The starting design was a 66-residue helical minibinder, modelled against the Methylase-associated X1 domain-containing protein from Metamycoplasmataceae.

Target sequence: MLTKNKSLTSTELLQRLQEIFKKSGFAIISCGIRINNFTKFKILKNNQEYLINVNIRNITSAYLPNKPDLMRRQVNKLNFNDIPDNTTNSATMLLGLWDTNGNEVLAAWNPFLFIHHEKNRSCYVLKESLNKASQYGFYQGKDSGTNILVCSENNFEKLLSVYLETYKAD

Starting binder sequence: MSEEEKKFQEILENLRLSLKDIKPDWEGGEADSNAEEFAEFYGLTKEQTEELKEEARKYAEELKKQ

Here is the predicted structure of the unmutated complex.
Amino acid sequence: MLTKNKSLTSTELLQRLQEIFKKSGFAIISCGIRINNFTKFKILKNNQEYLINVNIRNITSAYLPNKPDLMRRQVNKLNFNDIPDNTTNSATMLLGLWDTNGNEVLAAWNPFLFIHHEKNRSCYVLKESLNKASQYGFYQGKDSGTNILVCSENNFEKLLSVYLETYKAD
Amino acid sequence: MSEEEKKFQEILENLRLSLKDIKPDWEGGEADSNAEEFAEFYGLTKEQTEELKEEARKYAEELKKQ
Repeated sequence: MLTKNKSLTSTELLQRLQEIFKKSGFAIISCGIRINNFTKFKILKNNQEYLINVNIRNITSAYLPNKPDLMRRQVNKLNFNDIPDNTTNSATMLLGLWDTNGNEVLAAWNPFLFIHHEKNRSCYVLKESLNKASQYGFYQGKDSGTNILVCSENNFEKLLSVYLETYKAD
Repeated sequence: MSEEEKKFQEILENLRLSLKDIKPDWEGGEADSNAEEFAEFYGLTKEQTEELKEEARKYAEELKKQ
């Protein structure tokens, strides 16, 4: 059964993301202003700096009665013609936050799926994948053929590492 | 109300729930994008899709006033 969670504002989402960075052992060096719905963070762990450009949205039910386990993160009005390729320490990240009664999980999708998209499409994830990340700390898999990375609130380092290795242009 | 009309009203109700749920983090264009998404999932005609978009836009404007 789907339990409705109160969705967060963009400001609240960014605050929760910063909490996740800290719980995952990162220092936040800077947080830029929001430009075209993206926010640039410089974060640091183990003497390695990362520059990440983030668009974060709520994960909600897809509201499809015949697919009660289908969750989604909205993708609207992305203002990039191109998304630059990731480097060893920089990325553009499409993130979703699912808050389940104090067990926050963070999902990441491949942004290169959207740079040439003719219409807005949601990023989808199964509730089971979110639950696995909550239980085991990290989940990597395919939900209906789409690569998905999900982490619990203290495992962003693992998510970022896999993200930088796997989500590439082409 | 016909069976087809009942199905359309159910789709519209879920679309309205979706729009209300995500209002706190709207970036713009959610009315059209949600309607298109529901229309694709349910295989709606072009006419039905445009009707759904119009209803979504009206509801989004109502939500902005709250």

All structures and binding outcomes here were computational estimates, and none was measured.

The binder's first two helices lay against a target loop carrying Y63, L64 and P65, and the second also made polar contacts with target strand residues R72, Q74, S122 and Y124. Between those helices, an acidic binder loop reached the target's S7 to T9 stretch and its arginines R34 and R57. Each variant was made from, and compared with, the best design so far, called the baseline.

## Variant 1: N14→I

Binder N14, in the first helix, rested against target Y63 and P65. Mutating it to isoleucine sharply reduced predicted binding. I14 kept both neighbours, but binder D21 and D25 lost hydrogen bonds to target S7 and N58, respectively. The branched side chain may have shifted how the helix sat.

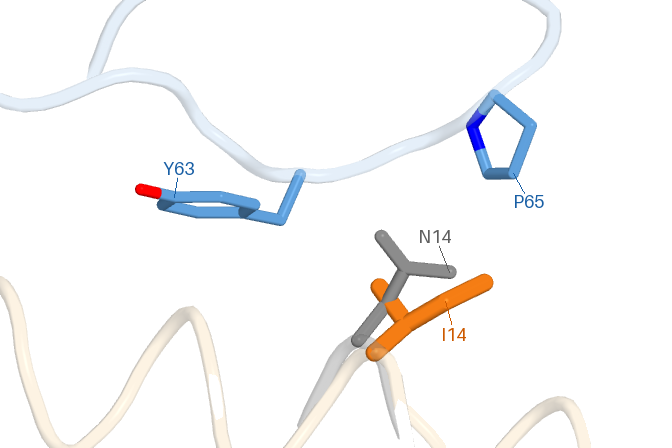
N14→I beside target Y63 and P65, with the old side chain gray, the new one orange and target residues blue. Dashes in these pictures mark polar contacts in a single prediction; the discussion ignores those that don't recur across predictions.

## Variant 2: D25→E

This mutation lengthened binder loop residue D25, which touched target L13, formed a salt bridge with R57 and hydrogen-bonded to N58. Predicted binding improved, and E25 entered the baseline. It kept the salt bridge and the N58 bonds and lay against N58 instead of L13, while binder D21 gained a salt bridge to target K4. The extra methylene probably let the acid reach its partners more comfortably.

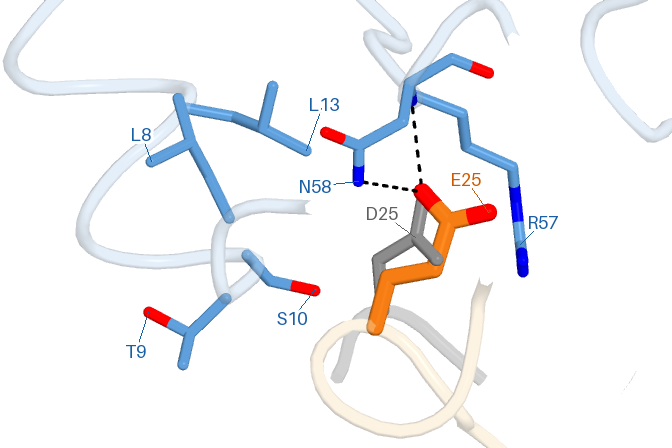
D25→E among target L13, R57, N58 and nearby residues.

## Variant 3: N14→D

Aspartate replaced binder N14, putting a negative charge beside target Y63 and P65. The predicted effect was negative. D14 touched P65 but no longer Y63, and binder E40 lost a salt bridge to target R121. A carboxylate is costly to strip of water and may suit these rings less than a neutral amide.

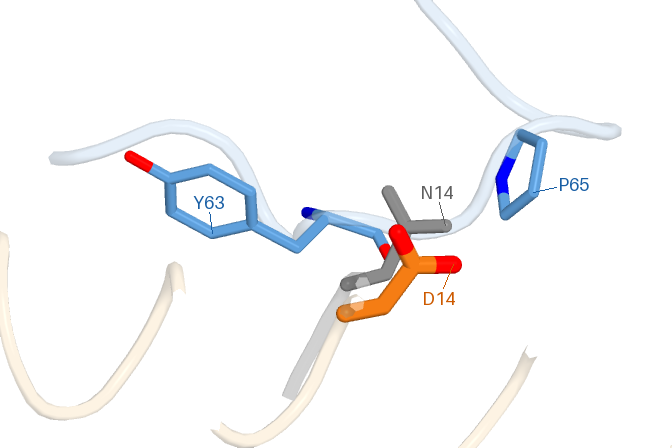
N14→D beside target Y63 and P65.

## Variant 4: L17→F

Binder L17, which leaned on target Y63 from the first helix, became phenylalanine. By the model, this variant was far less likely to bind. F17 still met Y63, but the salt bridge from binder D21 to target K4 disappeared. The larger ring may have fitted poorly against the tyrosine.

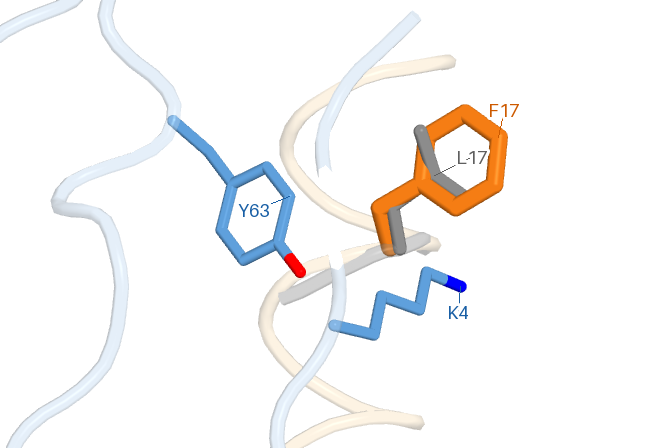
L17→F with target K4 and Y63.

## Variant 5: E27→R

In the binder loop, E27 formed salt bridges with target R34 and R57. Reversing its charge with arginine greatly reduced predicted binding. The model could not place this variant reliably, leaving its contacts unknown, but repulsion from the target arginines is the likely explanation.

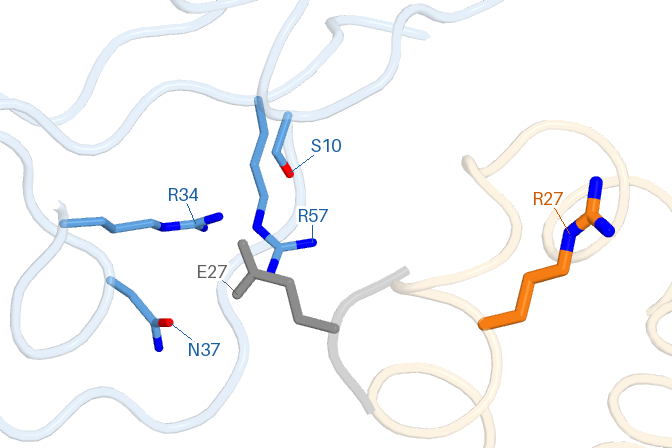
E27→R laid onto the baseline's pose, near target S10, R34, N37 and R57.

## Variant 6: S18→A

Alanine removed the hydroxyl of binder S18, a first-helix residue that touched target Y63 and hydrogen-bonded to R72. The mutation was predicted to stabilize the complex and was carried forward with E25. A18 kept only the Y63 contact. Binder E25 gained a hydrogen bond to target Q74, although it and binder E30 lost their salt bridges to target R57. Alanine's helix preference and easy burial beside a ring may have outweighed those losses.

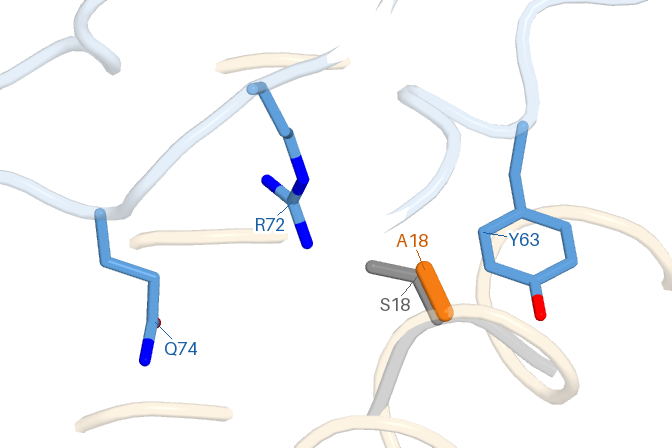
S18→A near target Y63, R72 and Q74.

## Variant 7: F41→D

Binder F41, in the second helix, lay against target L64 and K67. With aspartate there, the predicted effect was strongly negative. D41 still touched L64 and formed a salt bridge with K67, while the backbone of binder E27 and G28 lost hydrogen bonds to target K77. An ion pair apparently could not replace the ring's broad nonpolar surface.

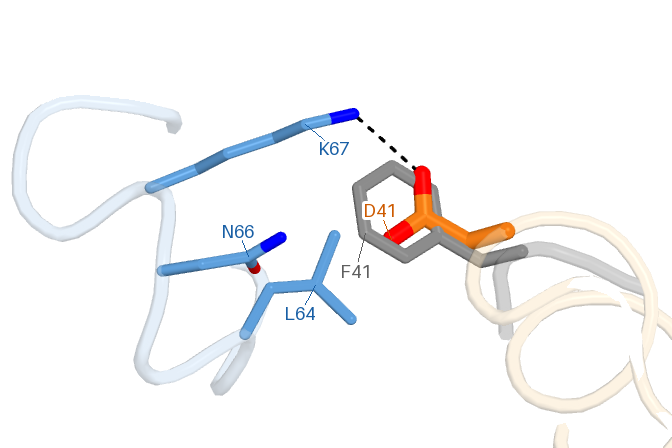
F41→D facing target L64, N66 and K67.

## Variant 8: L17→I

Binder L17, next to target Y63, was exchanged for its isomer isoleucine. Predicted binding fell steeply. I17 still reached Y63, but binder D21 lost its contact with target T60 and a hydrogen bond to S7. Together with the phenylalanine result, this suggests that leucine's shape mattered beyond its hydrophobicity.

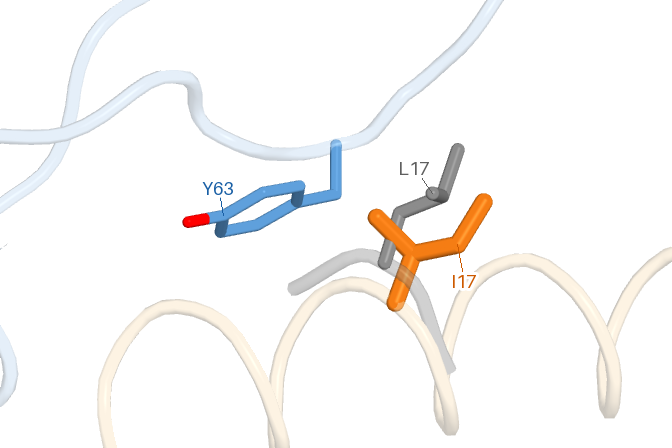
L17→I next to target Y63.

## Variant 9: E25→Q

Glutamine neutralized binder E25, which lay along target R57 and N58 and hydrogen-bonded to N58 and Q74. The model rated this variant less likely to bind. Q25 retained the R57 contact and the N58 hydrogen bonds, but not the bond to Q74. Even without a direct salt bridge in this baseline, a negative charge probably helped near R57.

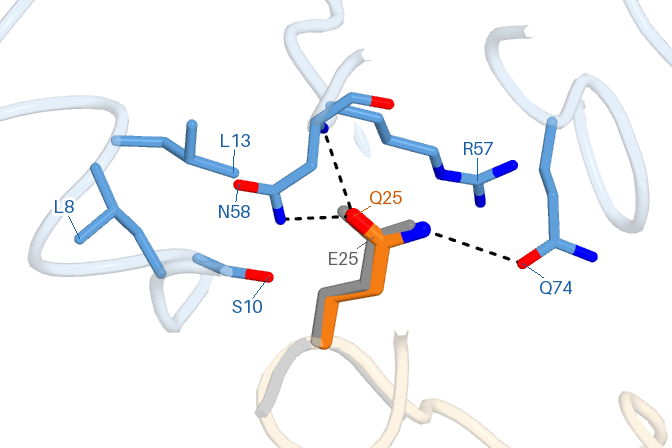
E25→Q with target R57, N58, Q74 and surrounding residues.

## Variant 10: P24→H

Binder loop residue P24, nestled against target S7, L8 and T9, was changed to histidine. This was predicted to destabilize the complex considerably. H24 touched S7 and T9 but not L8, and binder D21 lost its salt bridge to target K4 and a hydrogen bond to S7. Proline's rigid ring may have held this turn in shape.

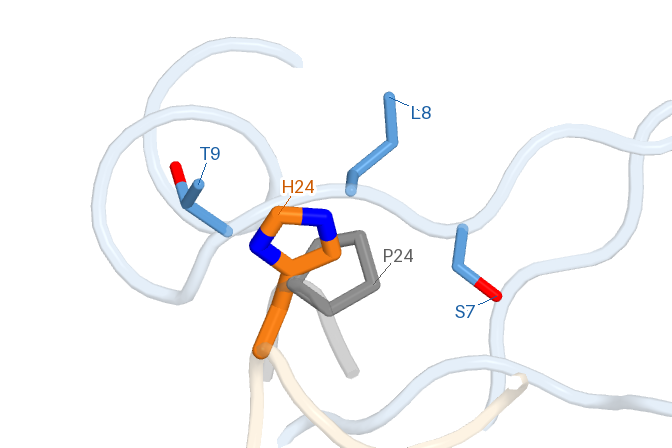
P24→H along target S7, L8 and T9.

## Variant 11: E25→K

Lysine put a positive charge where binder E25 met target R57, N58 and Q74. Predicted binding was greatly reduced. No dependable arrangement of the complex emerged, so repulsion from R57 is only an inference. It does fit the order at this position, with glutamate ahead of glutamine and lysine well behind.

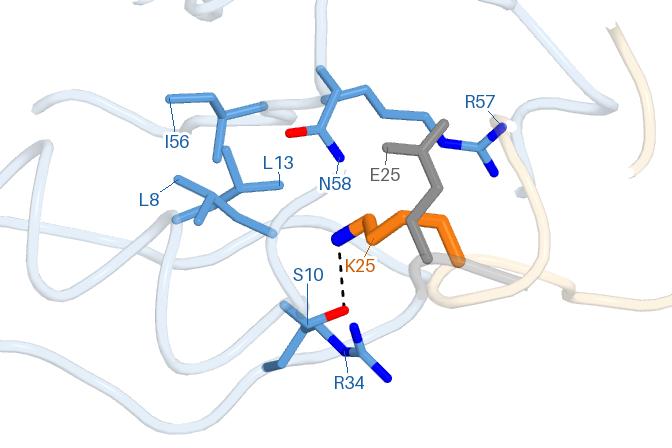
E25→K with target residues including R34, R57 and N58.

## Variant 12: P24→E

Glutamate took the place of binder P24 against target S7, L8 and T9. The variant was much less likely to bind, by the model. As with histidine, the L8 contact vanished, along with a hydrogen bond from binder D21 to target S7. Similar losses from such different side chains point to proline's removal as the probable cause.

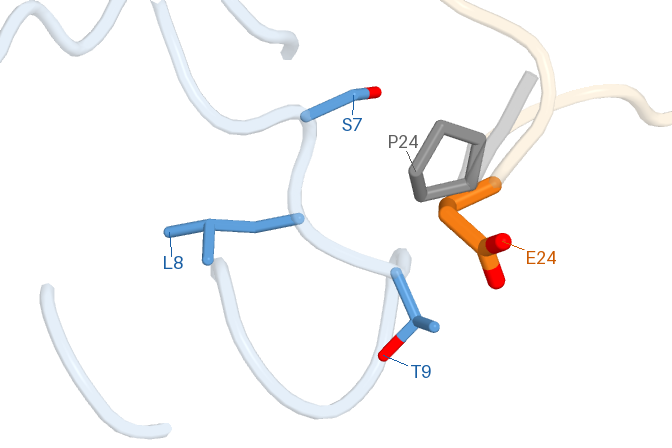
P24→E along target S7, L8 and T9.

## Variant 13: A60→I

Binder A60, in the third helix, had no lasting contact with the target. Enlarging it to isoleucine had a strongly negative predicted effect. I60 made no lasting contact either, yet binder I22 and E25 lost their interactions with target Q74. Local contacts do not explain the result, though the added bulk may have disturbed the binder's fold.

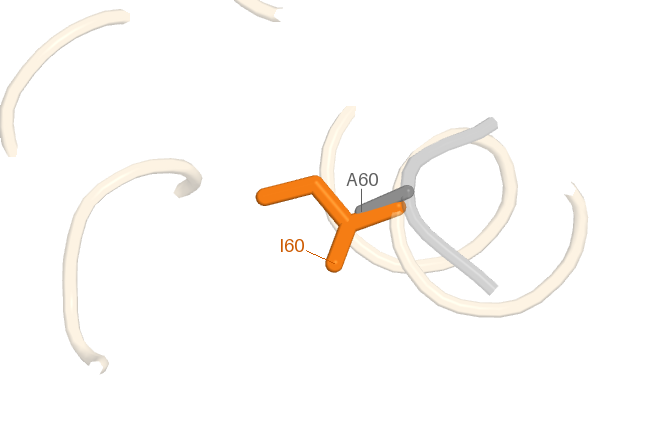
A60→I, with no target residue close enough to be drawn.

## Variant 14: N14→D

Aspartate again replaced binder N14 beside target Y63 and P65, now in a baseline containing A18. Predicted binding was reduced. D14 only grazed those residues, and binder E10 lost contact with P65. The repeat supports the idea that an acid sits poorly against this patch.

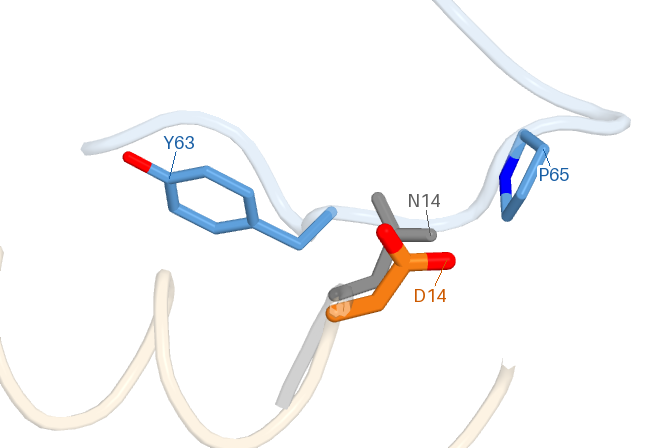
N14→D near target Y63 and P65.

## Variant 15: N34→L

Binder N34, which hydrogen-bonded to target R72 and Q74 from the second helix, became leucine. Predicted binding was essentially unchanged, and the baseline kept N34. L34 rested against the same residues, while binder E25 and E30 regained salt bridges to target R57. These gains may have offset the lost hydrogen bonds.

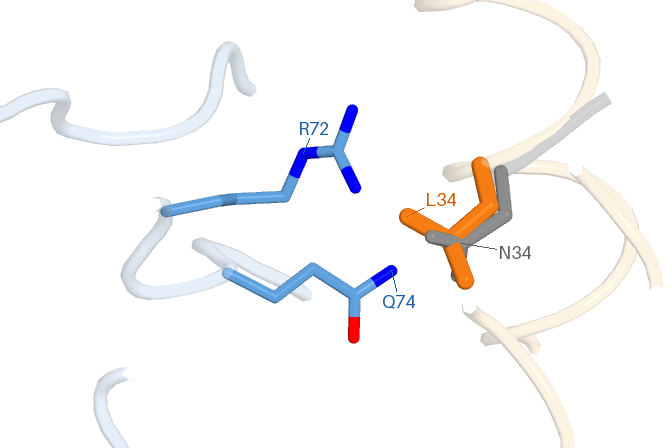
N34→L facing target R72 and Q74.

## Variant 16: F38→L

From the second helix, binder F38 pressed against target Y63 and L64. Leucine in its place was predicted to destabilize the complex severely. L38 scarcely reached either residue, and binder I22 and E25 lost their contacts with target Q74. The smaller side chain probably left this hydrophobic patch underfilled.

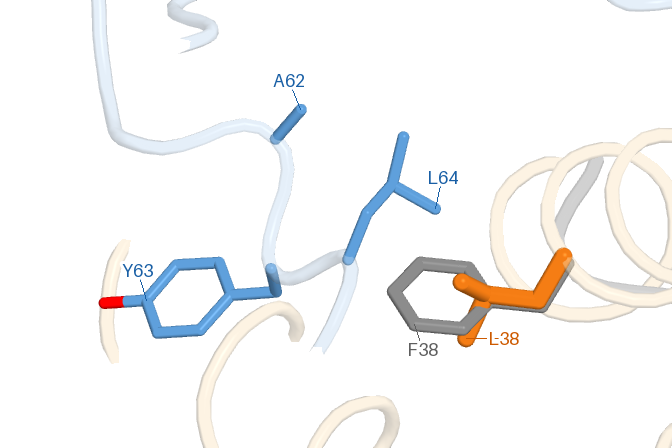
F38→L beside target A62, Y63 and L64.

## Variant 17: E37→S

Serine shortened binder E37, a second-helix residue that formed a salt bridge with target R72 and hydrogen bonds with S122 and Y124. The predicted effect was about neutral, so E37 stayed. S37 gave up R72 and Y124 but hydrogen-bonded to target Q74 and S122, including the latter's backbone, which plausibly compensated.

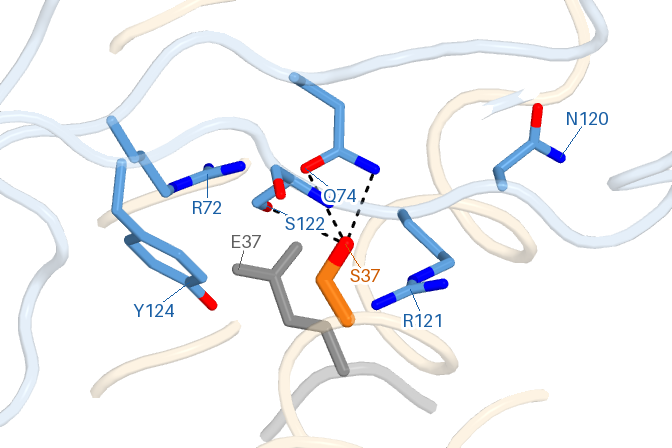
E37→S among target R72, Q74, S122, Y124 and their neighbours.

## The resulting design and the target's preferences

The best design combined D25→E and S18→A. Its predicted binding was much improved over the start, and its interface was modelled with confidence.

Final binder sequence: MSEEEKKFQEILENLRLALKDIKPEWEGGEADSNAEEFAEFYGLTKEQTEELKEEARKYAEELKKQ

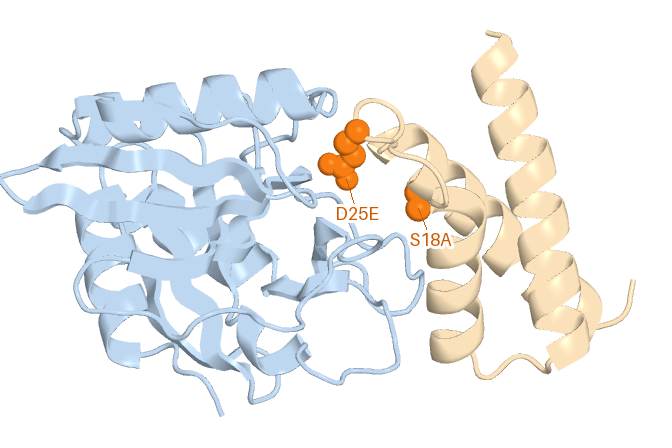
The final complex, with the target pale blue, the binder pale orange and the side chains of binder E25 and A18 as orange spheres.

The predictions favor a closely fitted, mostly nonpolar surface around target Y63, L64 and P65. On the binder, that meant leucine at 17, alanine at 18, phenylalanine at 38 and 41, and neutral asparagine at 14. Even conservative swaps at 17 and 38 were costly, as were acids at 14 and 41.

In the binder loop, they favor proline at 24 against target S7 to T9, and glutamate at 25 and 27 near the basic patch formed by target R34 and R57. They argue against positive charge at either glutamate, and against isoleucine at binder position 60, although it lay away from the interface.

Binder positions 34 and 37, facing the target's strands, each tolerated the one replacement tried. Salt bridges alone were a poor guide to predicted binding, since S18→A improved it while losing some and F41→D reduced it while gaining some.